Researcher: The target is an AlpA family phage regulatory protein from Enterobacterales: MRYIDREITTAEELMKKLRFASRSSFDEFCTDEKVNFPKFIRIGIRRKGWFVDEVESWFKERDEARYQ

The starting nanobody, numbered sequentially along its chain, is: QVQLQESGGGTVQPGGSLKLSCSAAPEIYRRIYSMGWFRQAPGQEREFVAGIILEIDFTYYADSVKGRFTISRDNAMNAVYLQMNSVKAEDTAVYYCAATRSSFAGLLEEDVDYWGQGTQVTVSS

In silico complex, binder last:
């Protein structure tokens, strides 16, 4: 899959899906080694993005872990 | 039937410490994804204080309490704790234990499935 075809999401969208009310808590979550959340890519000088397929894989891994 | 039971509230001097406890019935604790603490001072809206995602032991805090409060848990006791250090007058509030069965990462008030009765913390000279 080409990078230009991969869907990208934003911090604002992820905060809503992950139910974080504050940006600081979301930022800490994203950088916590135990959480192992996908790393962002820089899409502007101060703009972060995440590949949706990587975020989906992270959710899938957590869903599968519930059964172990 | 009490699902969440808070304890540890009381009066403390500014700069002092206090530890709050919240225990859950075993059948509830096994179903809970996240637990945390909210607080409400007179005339104010209830606000988030601290949360823990139990599966991965991830803790996070409101900016107003970072560095002063620590949330922790004890699976053997089906409990979470809030260690309050360097308390200030603005920490005076009723503190509520909260828990959700929802598989979200964070803990929003609207997602809370179980609330404790509240325990009063008063910071006074």
């Amino acid at each position: 899959m080409r990078y230009i075809d991969r869907e990208i999401t934003t911090a604002e969208e992820l905060m809503k899906k992950l139910r974080f009310a504050s940006r600081s808590s979301f930022d800490e979550f994203c950088t916590d080694e135990k959480v192992n959340f996908p790393k962002f890519i820089r899409i502007g000088i101060r703009r972060k993005g995440w590949f949706v397929d990587e975020v989906e894989s992270w959710f899938k891994e957590r869903d599968e872990a519930r059964y172990q | 039937q009490v699902q969440l039971q808070e304890s540890g509230g009381g009066t403390v001097q500014p700069g002092g410490s206090l530890k709050l406890s919240c225990s859950a019935a075993p059948e509830i604790y096994r179903r809970i994804y996240s637990m945390g603490w909210f607080r409400q001072a007179p005339g104010q809206e209830r606000e988030f204080v601290a949360g823990i995602i139990l599966e991965i032991d991830f803790t996070y805090y409101a900016d107003s309490v970072k560095g002063r409060f620590t949330i922790s848990r004890d699976n053997a006791m089906n409990a979470v704790y809030l260690q309050m250090n360097s308390v200030k007058a603005e920490d005076t509030a009723v503190y509520y234990c909260a828990a959700t069965r929802s598989s979200f990462a964070g803990l929003l008030e609207e997602d809370v499935d179980y609330w404790g009765q509240g325990t009063q913390v008063t910071v006074s000279s």

Modeller: Every structure and effect on binding here comes from computation, not experiment.

Researcher: Binder L108, in CDR3, rests against target R19 and A21. What does L108D do?

Modeller: The mutant ranks worse and has no reliable pose. Aspartate might seem a natural partner for arginine, but leucine's nonpolar contact probably matters more here.

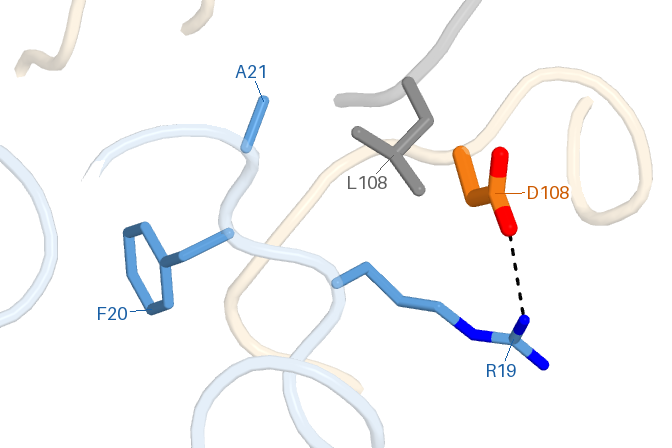
L108D near target R19, F20 and A21, with the old side chain gray, the new one orange and target residues blue. In every panel, a dashed line is a polar contact in that particular model; the discussion ignores those that don't recur across predictions.

Researcher: Binder F104, also in CDR3, lies against target R19. What about F104Q?

Modeller: The ranking is about level, so the parent sequence stays. The mutant's placement is uncertain, leaving no contacts to explain the tie.

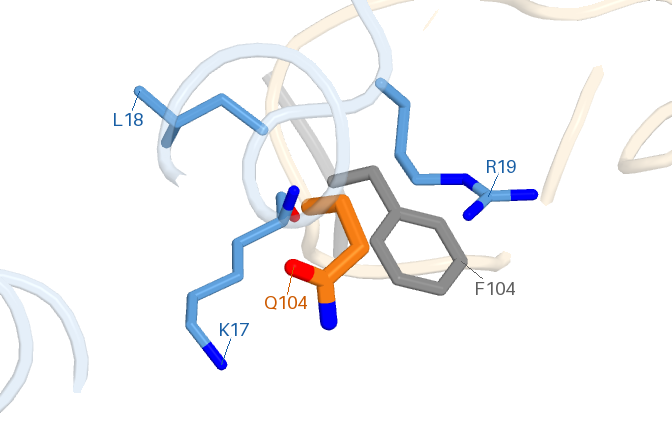
F104Q near target K17, L18 and R19.

Researcher: In CDR2, binder E55 only grazes target R62 and A65. How does E55D fare?

Modeller: It ranks far better and becomes the parent sequence. D55 forms a salt bridge with R62. The charge is unchanged, so the shorter side chain probably positions it better.

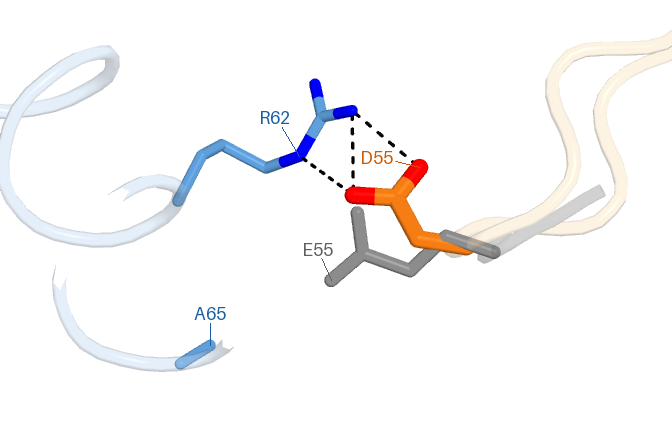
E55D near target R62 and A65.

Researcher: Binder G106, in CDR3, makes a backbone-to-backbone hydrogen bond with target L18. And G106Y?

Modeller: That ranks far worse, without a dependable pose. Such close backbone pairing may leave no room for a ring, or may need a conformation that glycine adopts more easily.

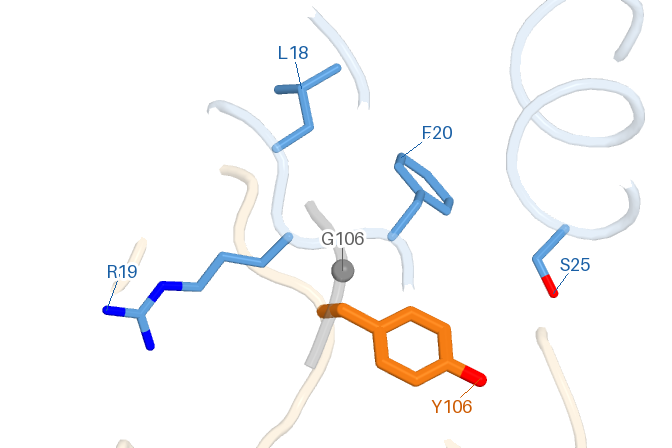
G106Y near target L18, R19, F20 and S25.

Researcher: In the current parent sequence, binder F104 contacts target F59, and its backbone hydrogen-bonds to target R62. What happens with F104G?

Modeller: The mutant ranks worse. G104 only brushes target L18 and R19. Removing the side chain likely sacrifices packing and loosens the loop.

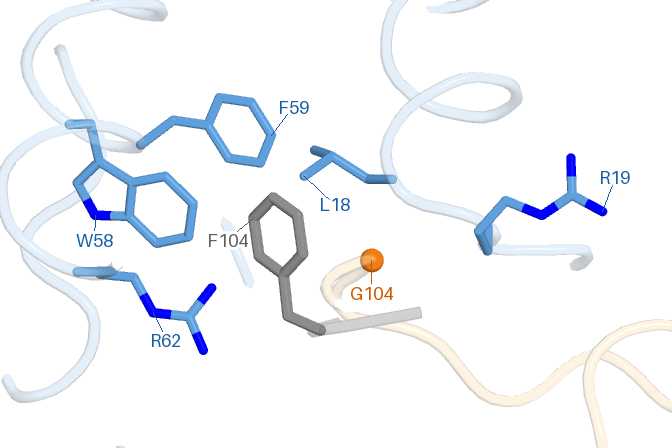
F104G near target L18, R19, W58, F59 and R62.

Researcher: Binder A105, in CDR3, sits against target L18, F20 and F29. What does A105P give?

Modeller: A better ranking, so it is carried forward. P105 keeps those contacts and adds target F59. Binder R30 and S103 gain backbone hydrogen bonds to target R66 and R62 respectively, and binder F104 packs against L18. Binder F58 loses target F20, and binder E110 loses its salt bridge to target R19. Proline plausibly fills this hydrophobic patch more fully while stiffening the loop.

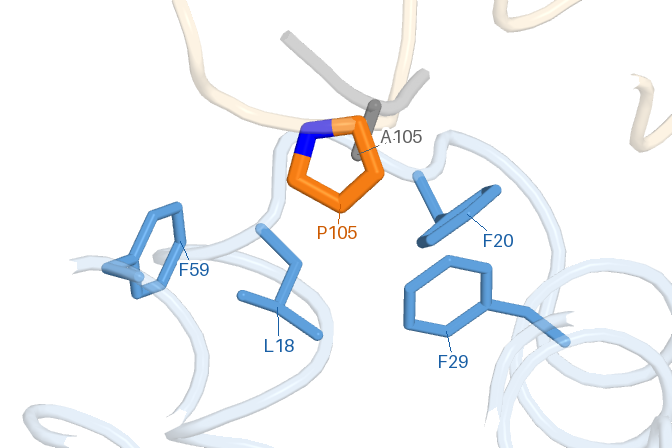
A105P near target L18, F20, F29 and F59.

Researcher: Binder F104 now touches target L18, R19 and F59. How does F104Y compare?

Modeller: It ranks worse. Tyrosine keeps all three contacts, but the bond from binder R30 to target R66 disappears. The local contacts don't explain the drop.

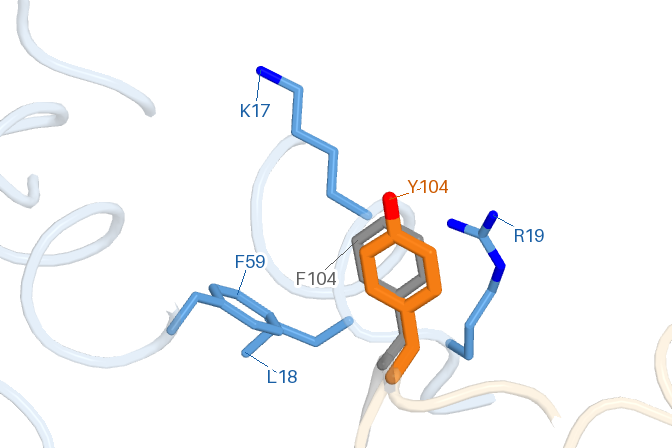
F104Y near target K17, L18, R19 and F59.

Researcher: And F104V, replacing that same ring against target L18, R19 and F59?

Modeller: This ranks below the parent sequence too. Valine retains L18 and R19 but misses F59. Binder E110 regains its salt bridge to R19, while binder R30 loses target R66. Reach may matter, though it can't account for tyrosine's result, and glutamine's earlier tie suggests a ring isn't essential.

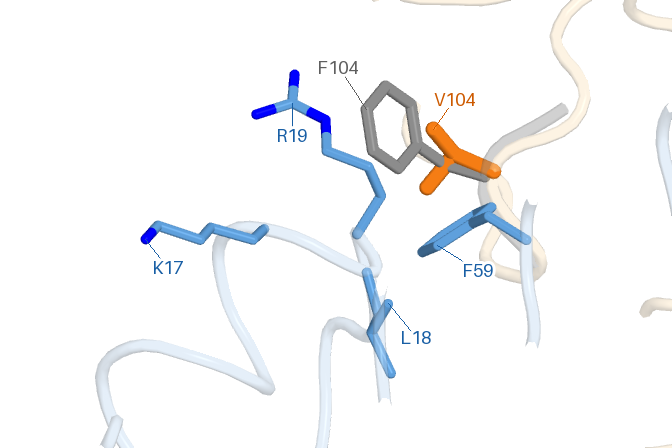
F104V near target K17, L18, R19 and F59.

Researcher: Binder Y33, in CDR1, packs against target R62 and R66 and hydrogen-bonds to target D63. What about Y33F?

Modeller: The ranking gets worse. F33 holds only the R66 contact. Without the hydroxyl it cannot bond to target D63, which probably helps position the ring.

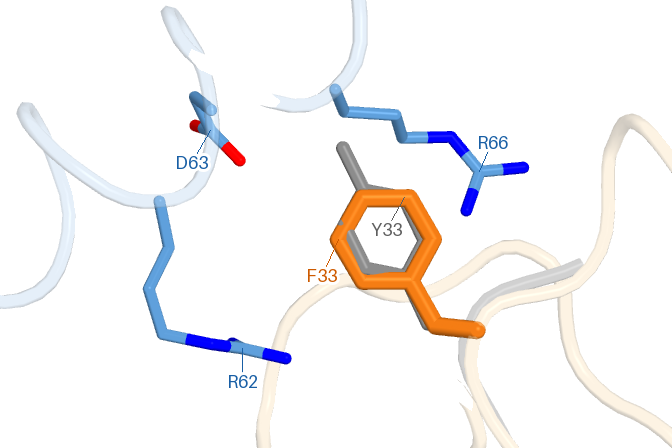
Y33F near target R62, D63 and R66.

Researcher: Binder I53, in CDR2, contacts target F29. Where does I53V land?

Modeller: It ranks better and joins the parent sequence. V53 gives up F29 and only skims target R62, while binder F58 recovers target F20. The smaller side chain may let its neighbours settle, since its own contacts don't explain the gain.

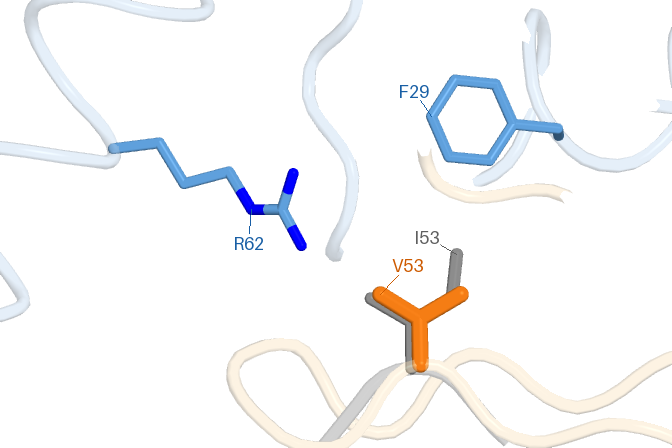
I53V near target F29 and R62.

Researcher: Binder F58, in CDR2, lies against target F20, E28, F29, D32 and V35. What comes of F58V?

Modeller: A far worse ranking, and no trustworthy pose. Valine is hydrophobic too, but likely too small to span the surface that the ring covers.

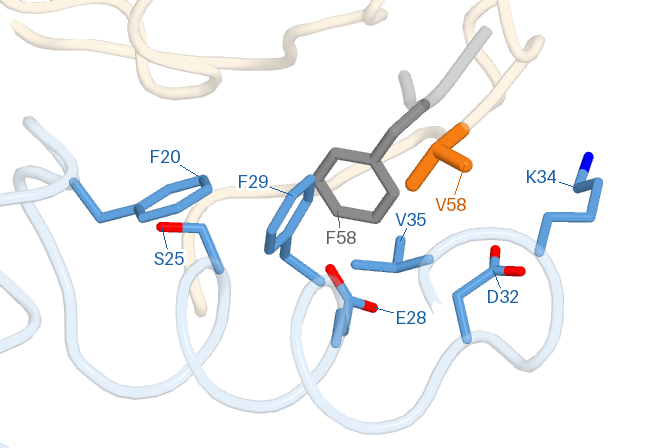
F58V near target F20, S25, E28, F29, D32, K34 and V35.

Researcher: Binder S102, in CDR3, has no persistent contact with the target. What does S102L do?

Modeller: It ranks worse. Leucine just grazes target R19. Binder R30 and D63 lose their hydrogen bonds to target R66 and S24 respectively, and binder D55 stops packing against target R62. The added bulk may shift how the binder sits.

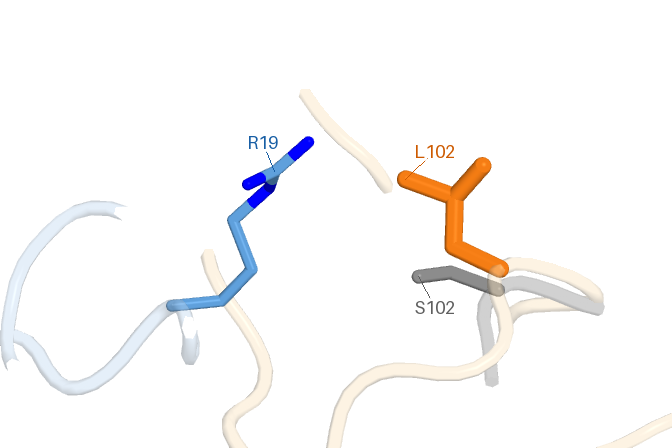
S102L near target R19.

Researcher: In this parent sequence, binder Y33 rests against target R66. How about Y33D?

Modeller: That mutant ranks far worse. D33 makes no lasting contact. Binder R30 loses its bond to R66, and target R62 loses both the packing from binder D55 and the bond from binder S103. Together with Y33F, this suggests that both ring and hydroxyl are useful, and that a negative charge near arginines is no substitute.

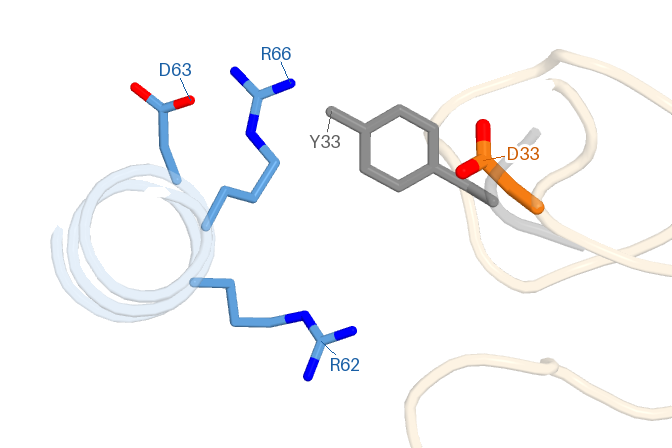
Y33D near target R62, D63 and R66.

Researcher: Binder L107, in CDR3, pairs its backbone with that of target R19. And L107Y?

Modeller: Its ranking is far worse. The backbone hydrogen bond survives, and binder Y33 gains one to target R66. However, binder R30 loses R66, binder L108 comes off R19, and binder D55 no longer packs against target R62. The larger ring may displace neighbouring residues.

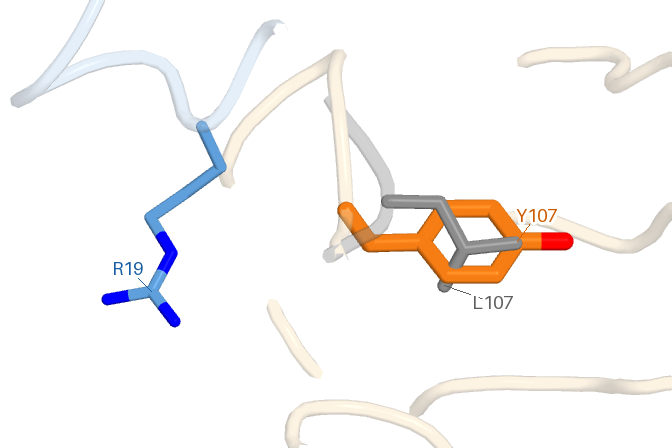
L107Y near target R19.

Researcher: Binder Y60, in CDR2, leans on target F20 and S25. What happens with Y60R?

Modeller: It ranks far worse than the parent sequence. R60 keeps F20 but loses S25. Binder Y33 gains a hydrogen bond to target R66, while binder R30 loses its own and binder D55 loses its packing with target R62. A flexible, charged side chain probably covers this spot less well than a ring.

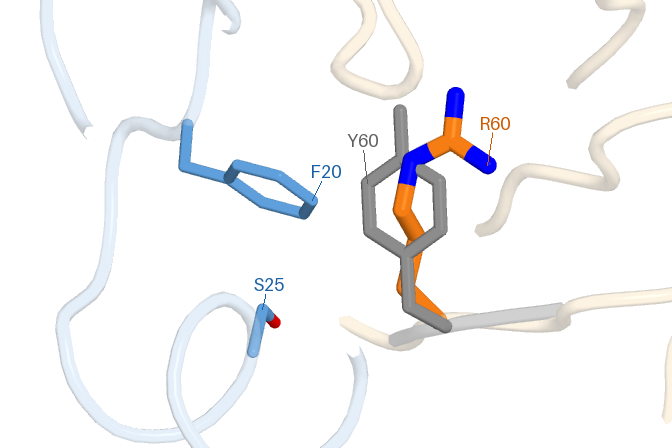
Y60R near target F20 and S25.

Researcher: Binder I32, in CDR1, only brushes target R66. How does I32G fare?

Modeller: The mutant ranks worse. G32 has no stable target contact, and the hydrogen bonds from binder R30 to target R66 and binder D63 to target S24 are lost. Isoleucine may support the loop's shape, which glycine would loosen.

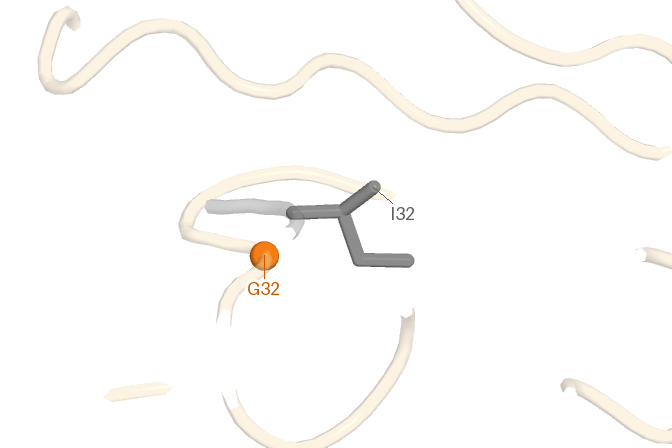
I32G, with no target residue close enough to be drawn.

Researcher: Which design comes out best overall?

Modeller: I53V+E55D+A105P, which ranks far better than the start, with moderate confidence in its predicted interface: QVQLQESGGGTVQPGGSLKLSCSAAPEIYRRIYSMGWFRQAPGQEREFVAGIVLDIDFTYYADSVKGRFTISRDNAMNAVYLQMNSVKAEDTAVYYCAATRSSFPGLLEEDVDYWGQGTQVTVSS

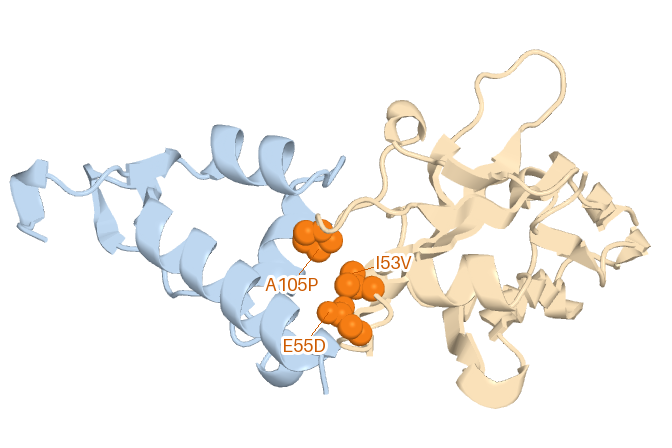
The final complex, with the target pale blue, the binder pale orange and the side chains that differ from the start as orange spheres.

Researcher: What does this target want from a binder?

Modeller: The predictions favor close nonpolar cover of target L18, F20, F29, V35 and F59. On the binder, that means phenylalanine at 58, tyrosine at 60 and proline at 105, with nothing tried at 104 beating phenylalanine. Binder G106 and L107 pair with the backbone of target L18 and R19, while binder L108 packs beside them.

Around that core, the predictions favor aspartate at binder 55 for target R62, tyrosine at 33 against target R66, and the smaller valine at 53. The final model also has salt bridges from binder D111 to target R19 and binder K66 to target E28, though no edit tests them.

They disfavor extra bulk at binder 102, 106 and 107, glycine at 32 or 104, a small side chain at 58, and charged replacements at 33, 60 and 108, even where an opposite charge lies nearby.